Q: The target is a response regulatory domain-containing protein from Hyphomicrobiales, with this sequence: MIARRVLILEDSLIIAMEAEEILHEIGVDTVEIASNLEQAIAAINADRYDFALLDVNLGEAMSFGFARLLMERGIPFGFVSGYSNTQDFPPDMQDVPLLVKPFDEMAMQHFLGKLFDDK

The binder is a nanobody, starting from this sequence: QVQLVETGGGLVQPGGSLRLSCTASGFTFSKRFMNWVRQAPGKGLEWLSRIDRNGSSTKYADSVKGRFTISRDNAKNTLYLQMNSLQPDDTAVYFCARLRLGSSSSDRGGFSWGQGTQVTVSS

Predicted starting complex, target first:
């Protein structure tokens, strides 16, 4: 199954555009980019999303609060981080799929497999 | 051996217009998103605009929205930037750019770009 509509929460436009182009390569139809929490909240209130990619560190804020909102709404998501260590994540989020920067198409496909598939 | 060759720069008066072109080779142009970036004297790179594979989706930086229009001709492997209402602050070297996918670590730029074309806006 290919996800049709994806939200990316990422304050770096370059990284967000990289993820967007890779997702299109994989076959995603629509990618929306939110550069901050306000834009991300507005996005999920306006449209439905099949999953979201959440950069952990948005500069002035962390994305964990928004992740809880996605959990409440039943929207699948995974984290994006420059680190592979999740020990500092909230306990209930330490097993959320993680995409480590830098990433390529293969890393994204593996990440999506974890997000939607049981092992 | 990606090659991007920008042309169309020059000297123009404030309020004037220029159309930049970029000819691409060494990759499948029609399968890649394309971008325009610029670098003013003594400043870092500023992203301006991007266009998807077939031209159906475009995005612009706030600084150029409404004045600049990105377009592409996949049959000619050419990217365009129409620049209207040019102001002195638009003076820069303009680069056609393609993301190098898989180099997303931090804020490091992951673009491949050409030698650029100089745009100078002066009275």
């Amino acid at each position: 199954m290919i996800a049709r509509r994806v939200l990316i929460l990422e304050d770096s436009l370059i990284i967000a555009m990289e993820a967007e182009e890779i997702l299109h390569e994989i076959g995603v139809d629509t990618v929306e980019i939110a550069s901050n929490l306000e834009q991300a909240i507005a996005a999920i209130n306006a449209d439905r999303y099949d999953f979201a990619l959440l950069d952990v560190n948005l500069g002035e804020a962390m994305s964990f609060g928004f992740a809880r909102l996605l959990m409440e709404r039943g929207i699948p998501f995974g984290f994006v981080s420059g680190y592979s260590n999740t020990q500092d994540f909230p306990p209930d989020m330490q097993d959320v799929p993680l995409l480590v920067k830098p990433f390529d198409e293969m890393a994204m496909q593996h990440f999506l497999g974890k997000l939607f598939d049981d092992k | 051996q990606v090659q991007l060759v920008e042309t169309g720069g020059g000297l123009v008066q404030p309020g004037g217009s220029l159309r930049l072109s970029c000819t691409a080779s060494g990759f499948t142009f029609s399968k890649r998103f394309m971008n325009w970036v610029r670098q003013a004297p003594g400043k870092g790179l500023e992203w301006l605009s991007r266009i998807d594979r077939n031209g159906s989706s475009t995005k612009y930086a706030d600084s150029v929205k409404g004045r600049f229009t990105i377009s592409r001709d996949n049959a000619k492997n050419t990217l365009y930037l129409q620049m209207n209402s040019l102001q002195p602050d638009d003076t820069a070297v303009y680069f056609c750019a393609r993301l190098r996918l898989g180099s997303s670590s931090s804020d490091r730029g992951g673009f491949s770009w050409g030698q650029g074309t100089q745009v100078t806006v002066s009275s």

Where do they meet?

A: Every structure and outcome here comes from prediction rather than measurement. Numbering runs sequentially along each chain, without an antibody scheme.

The target site is mostly helical, with a hydrophobic patch of Leu13, Ile14, Ile15 and Met17 followed by the acidic Glu18, Glu20, Glu21 and Glu25. Strand residues Val31 and Ile33 and a loop around Pro102 border it.

The binder covers the patch with Trp47, Leu99 and Phe111, and lays Phe33 and Leu101 against the acidic stretch. Its Arg32, Arg50 and Arg53 form salt bridges to target Glu21, Glu20 and Glu25 respectively, while its CDR3 backbone hydrogen-bonds to target Glu18.

Q: Taking the best design so far as the parent sequence each time, what does replacing binder Arg53 with Val do?

A: Arg53 to Val has a positive predicted effect. This CDR2 position gives up its salt bridge to target Glu25, and valine finds no lasting contact, although binder Ser104 now rests against target Pro102. The bridge seems dispensable, but the contacts do not clearly explain the gain. This mutant becomes the parent sequence.

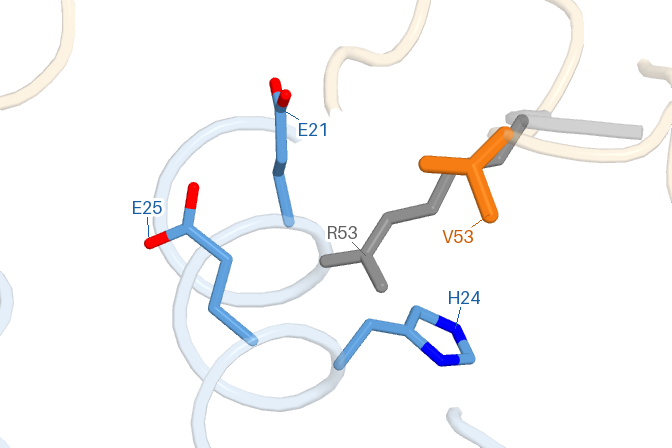
Arg53 to Val beside target Glu21, His24 and Glu25, with the old side chain gray, the new one orange and target residues blue. Here and below, any dashes link polar atoms that lie close in one sampled model; the discussion ignores those that don't recur across predictions.

Q: What about Leu101 to Tyr together with Phe111 to Ile?

A: The predicted effect is strongly negative. In the parent's CDR3, Leu101 lies against target Glu18 and Glu21, and Phe111 against target Ile14 and Met17. The mutant cannot be placed reliably on the target. Tyrosine may be too bulky, or isoleucine may cover too little, but the pair does not separate these possibilities. Neither is kept.

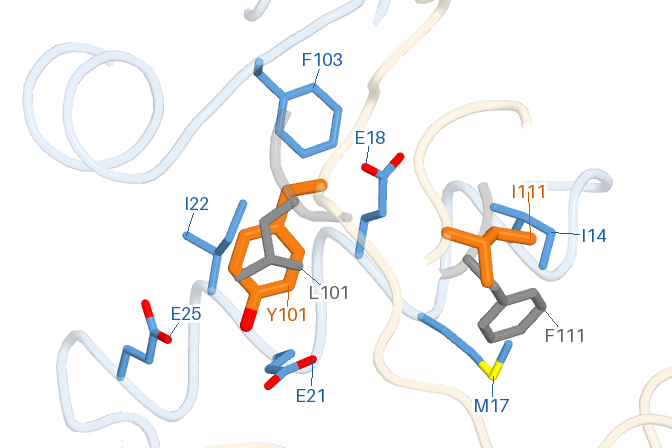
Leu101 to Tyr and Phe111 to Ile, overlaid on the earlier pose near target Ile14, Met17, Glu18 and Glu21.

Q: And Ser106 to Gly?

A: It comes out about neutral, so serine stays. Neither residue holds a steady target contact at this CDR3 position. Binder Ser103 loses its backbone hydrogen bond to target Glu18, and binder Ser104 leaves target Pro102, which suggests that those two contacts contribute little.

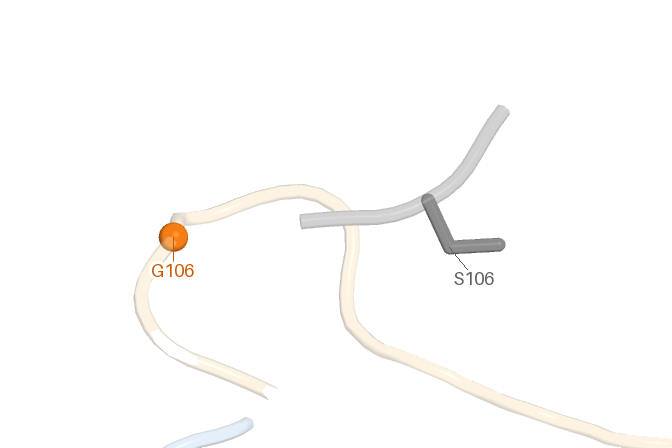
Ser106 to Gly, with the old binder overlaid on the new pose and no target residue near enough to draw.

Q: How does Phe33 to Asn fare in CDR1?

A: It has a large negative effect in the predictions. The parent's ring spreads across target Glu20, Glu21 and His24, while its backbone hydrogen-bonds to Glu21. With asparagine, no dependable complex emerges. A small polar side chain probably cannot replace that broad packing surface, and Phe33 is retained.

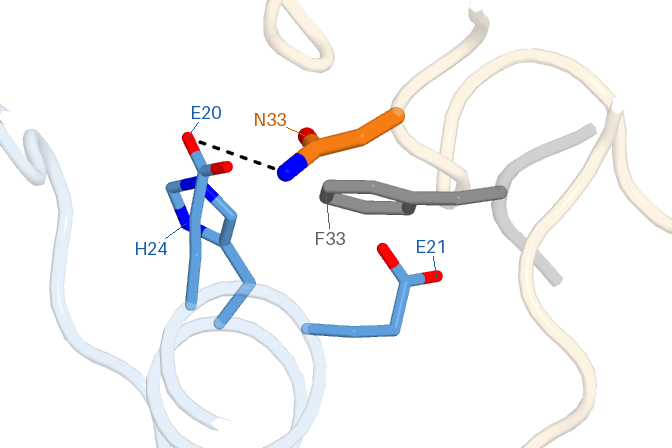
Phe33 to Asn, with target Glu20, Glu21 and His24.

Q: What happens next door, with Arg32 to His?

A: The predicted effect is sharply negative. Arginine makes a salt bridge to target Glu21, whereas the histidine mutant has no well-defined binding position. Histidine is shorter and mostly uncharged at neutral pH, so it plausibly lacks both the reach and the charge. The parent sequence stands.

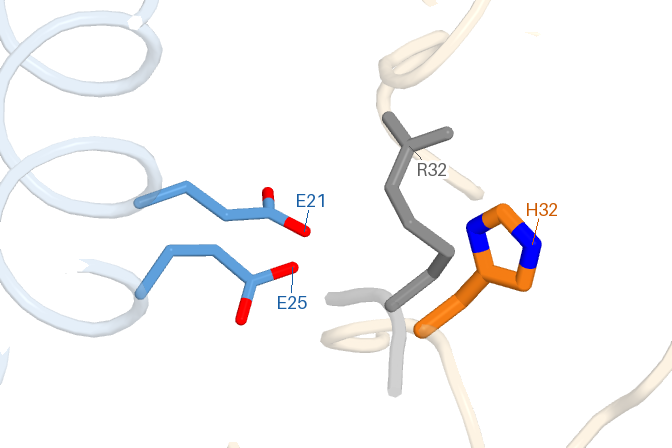
Arg32 to His, with target Glu21 and Glu25.

Q: What does Arg100 to Lys do?

A: The prediction is essentially unchanged. Both side chains only graze target Glu18 from CDR3, and both are positively charged, so the replacement probably alters little that the target encounters. It is not carried forward.

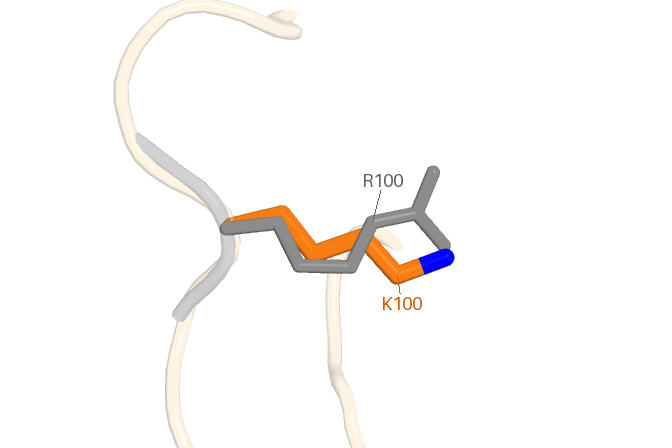
Arg100 to Lys, with no target residue close enough to show.

Q: And Gly109 to Phe?

A: Here the predicted effect is negative. Glycine has only marginal contact with target Ile14, and phenylalanine gains no more despite its size. The contacts leave the decline unexplained, though CDR3 may need glycine's flexibility or small size here. Glycine stays.

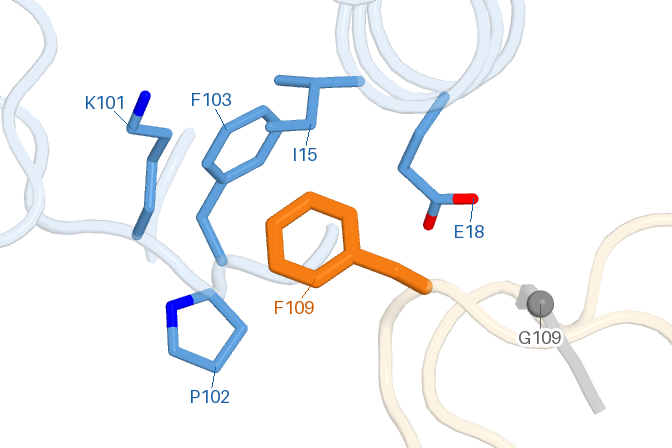
Gly109 to Phe near target Ile15, Glu18 and Lys101 through Phe103, with the old binder overlaid on the new pose.

Q: What about Phe111 to Val by itself?

A: The effect is predicted to be strongly negative. The parent's ring covers target Ile14 and Met17, and with valine the binder's placement becomes uncertain. Being hydrophobic is apparently not enough, since a short, branched side chain may not span the patch. That could also apply to the earlier isoleucine. Phe111 remains.

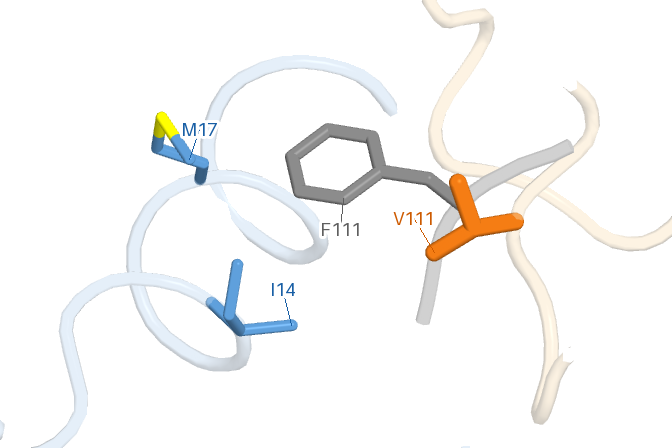
Phe111 to Val, overlaid on the earlier pose beside target Ile14 and Met17.

Q: How does Leu99 to Arg turn out?

A: A large negative effect is predicted. This CDR3 leucine sits against target Met17 and Glu18, and the arginine mutant yields no trustworthy arrangement. Although glutamates are nearby, the position seems to need compact, nonpolar packing that a long, charged side chain disrupts. Leucine is kept.

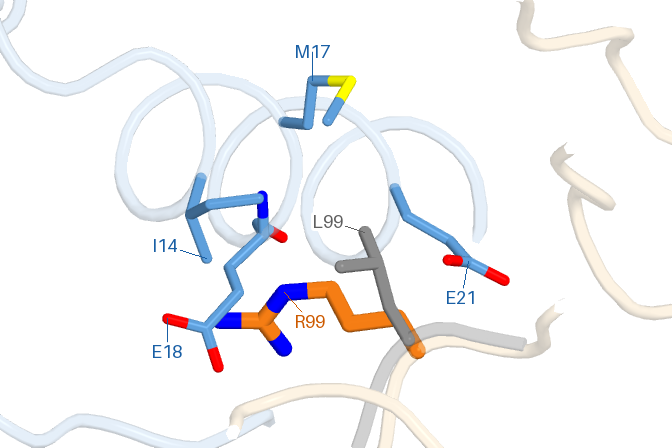
Leu99 to Arg, overlaid on the earlier pose among target Ile14, Met17, Glu18 and Glu21.

Q: In CDR2, what does Lys59 to Val do?

A: Its predicted effect is negative. Lysine just brushes target Ile33, while valine keeps no regular contact. Length or positive charge may matter here, although so faint a contact is a thin explanation. The replacement is dropped.

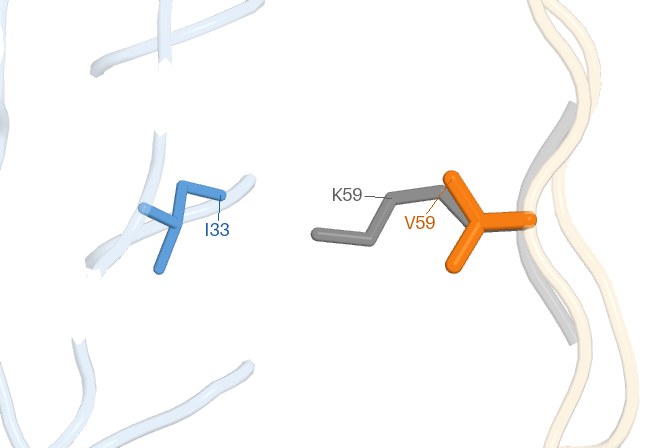
Lys59 to Val, with target Ile33.

Q: And Lys59 to Arg combined with Arg100 to Glu?

A: Together they have a positive predicted effect. Where lysine only brushes target Ile33, arginine packs against it, forms a salt bridge to target Glu20 and hydrogen-bonds to the backbone of target Val31. Binder Glu100 merely grazes target Glu18, as arginine does. Binder Ser103 and Ser104 lose their respective contacts with target Glu18 and Pro102.

Arginine's broad charged tip can serve several partners, which offers a plausible explanation, but neither replacement is tested alone, so the credit belongs to the pair. Both enter the parent sequence.

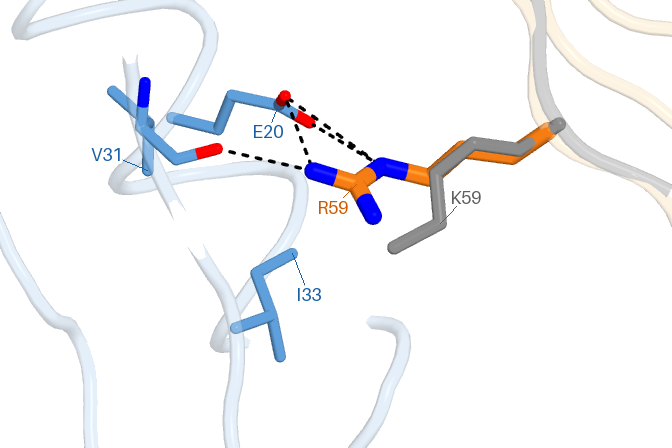
Lys59 to Arg, with target Glu20, Val31 and Ile33.

Q: What follows from Arg59 to Tyr?

A: The predicted effect is negative. Tyrosine hydrogen-bonds to target Glu20 but gives up the salt bridge and the contacts with target Val31 and Ile33. Binder Arg50 gains a salt bridge to target Glu21 and a hydrogen bond to the backbone of target Met17, apparently without making up the difference. Arg59 stays.

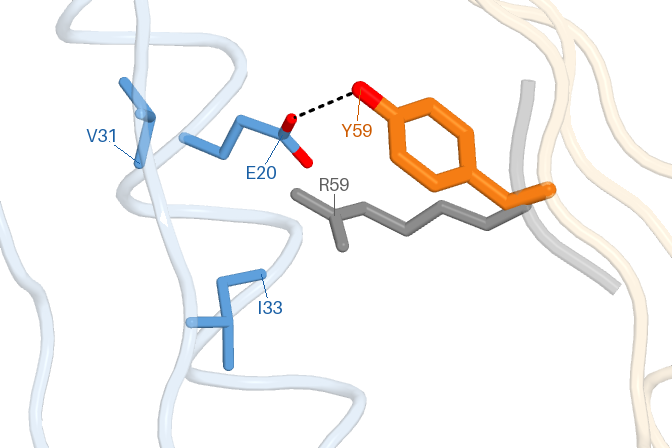
Arg59 to Tyr, with target Glu20, Val31 and Ile33.

Q: What about Arg59 to Lys with Phe111 to Trp?

A: That combination is negative in the predictions. Lysine keeps the salt bridge to target Glu20 but loses both strand contacts. Tryptophan lies against target Met17, whereas phenylalanine in this parent lies against target Ile14. Either change could be responsible, and neither is adopted.

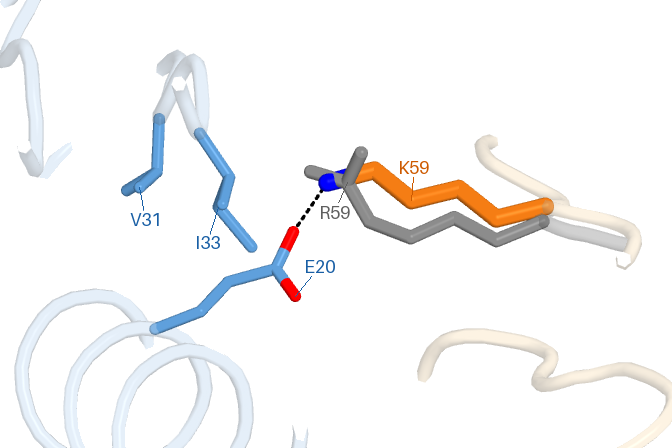
Arg59 to Lys, with target Glu20, Val31 and Ile33.

Q: How does Leu101 to Asp fare?

A: The predicted effect is heavily negative. Leucine rests along target Glu18 and Glu21, and the aspartate mutant has no reliable docking position. Glutamates offer nonpolar stems for packing, but their charged ends would probably repel aspartate. With the earlier tyrosine pair in mind, a medium-sized nonpolar residue seems the best fit. Leu101 is retained.

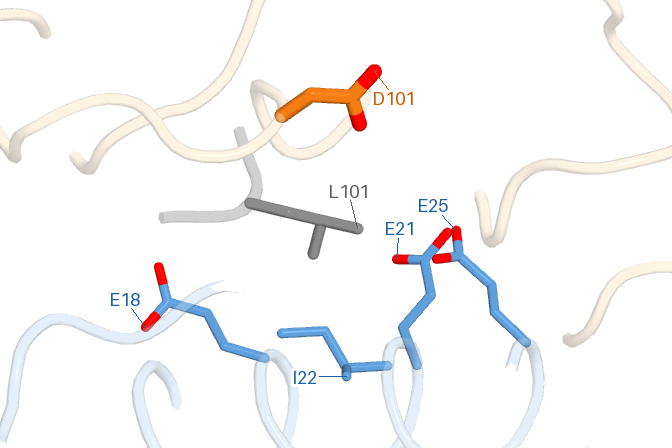
Leu101 to Asp, overlaid on the earlier pose near target Glu18, Glu21, Ile22 and Glu25.

Q: What does Arg32 to His do in the current parent sequence?

A: Once again, a large negative effect is predicted. The parent's salt bridge to target Glu21 gives way to a complex that cannot be modelled with confidence. The added bridge from binder Arg59 apparently cannot substitute for it, so Arg32 remains.

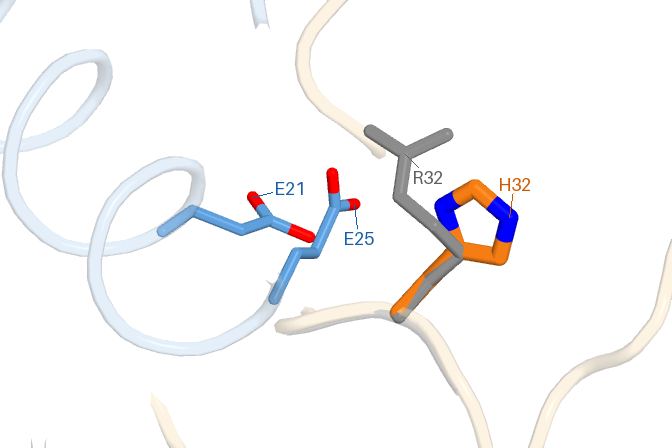
Arg32 to His, overlaid on the earlier pose beside target Glu21 and Glu25.

Q: And Arg108 to Phe?

A: This replacement has a positive predicted effect. Arginine makes no stable target contact from this CDR3 position, while phenylalanine settles against target Ile14. Binder Leu101 also picks up target Ile22, binder Ser103 regains its backbone hydrogen bond to target Glu18, and binder Ser104 meets target Lys101. The ring probably extends coverage of the hydrophobic patch and may help seat the loop. It is carried forward.

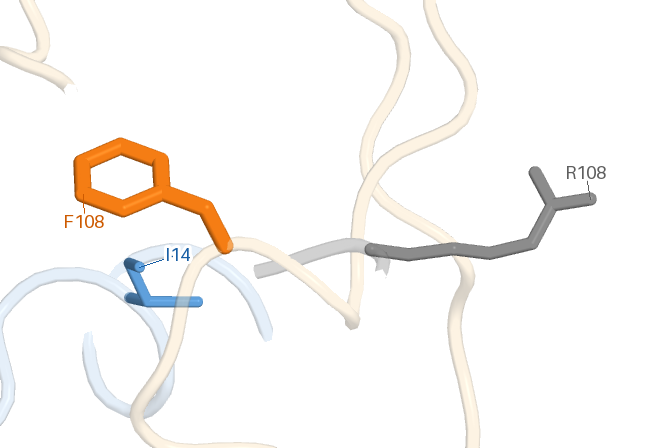
Arg108 to Phe beside target Ile14, with the old binder overlaid on the new pose.

Q: Which design is best overall?

A: The one carrying Arg53 to Val, Lys59 to Arg, Arg100 to Glu and Arg108 to Phe. It ranks far above the start, with a confidently predicted interface. Its sequence is: QVQLVETGGGLVQPGGSLRLSCTASGFTFSKRFMNWVRQAPGKGLEWLSRIDVNGSSTRYADSVKGRFTISRDNAKNTLYLQMNSLQPDDTAVYFCARLELGSSSSDFGGFSWGQGTQVTVSS

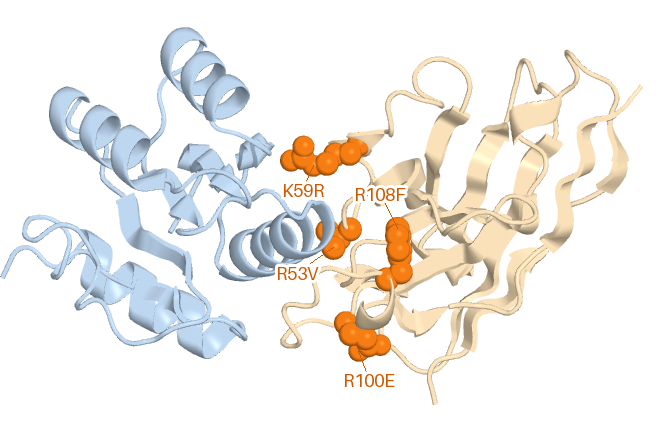
The whole final complex, with the target pale blue, the binder pale orange and side chains that differ from the start as orange spheres.

Q: What does this target want from a binder?

A: The predictions favor nonpolar packing along the helix, with arginines at particular sites. On the binder, that means phenylalanines at 108 and 111 against target Ile14, leucines at 99 and 101 around target Glu18, and Phe33 across target Glu20, Glu21 and His24. Binder Arg32 pairs with target Glu21, and binder Arg59 links target Glu20 to the neighboring strand. The binder's Trp47, Arg50 and CDR3 backbone also line the interface, though no replacement tests those two side chains.

The predictions disfavor shrinking binder Phe33 or Phe111, putting arginine at 99 or aspartate at 101, using histidine at 32, or adding a bulky ring at 109. Nor does this acidic site reward positive charge everywhere: the best design does without arginine at 53, 100 and 108.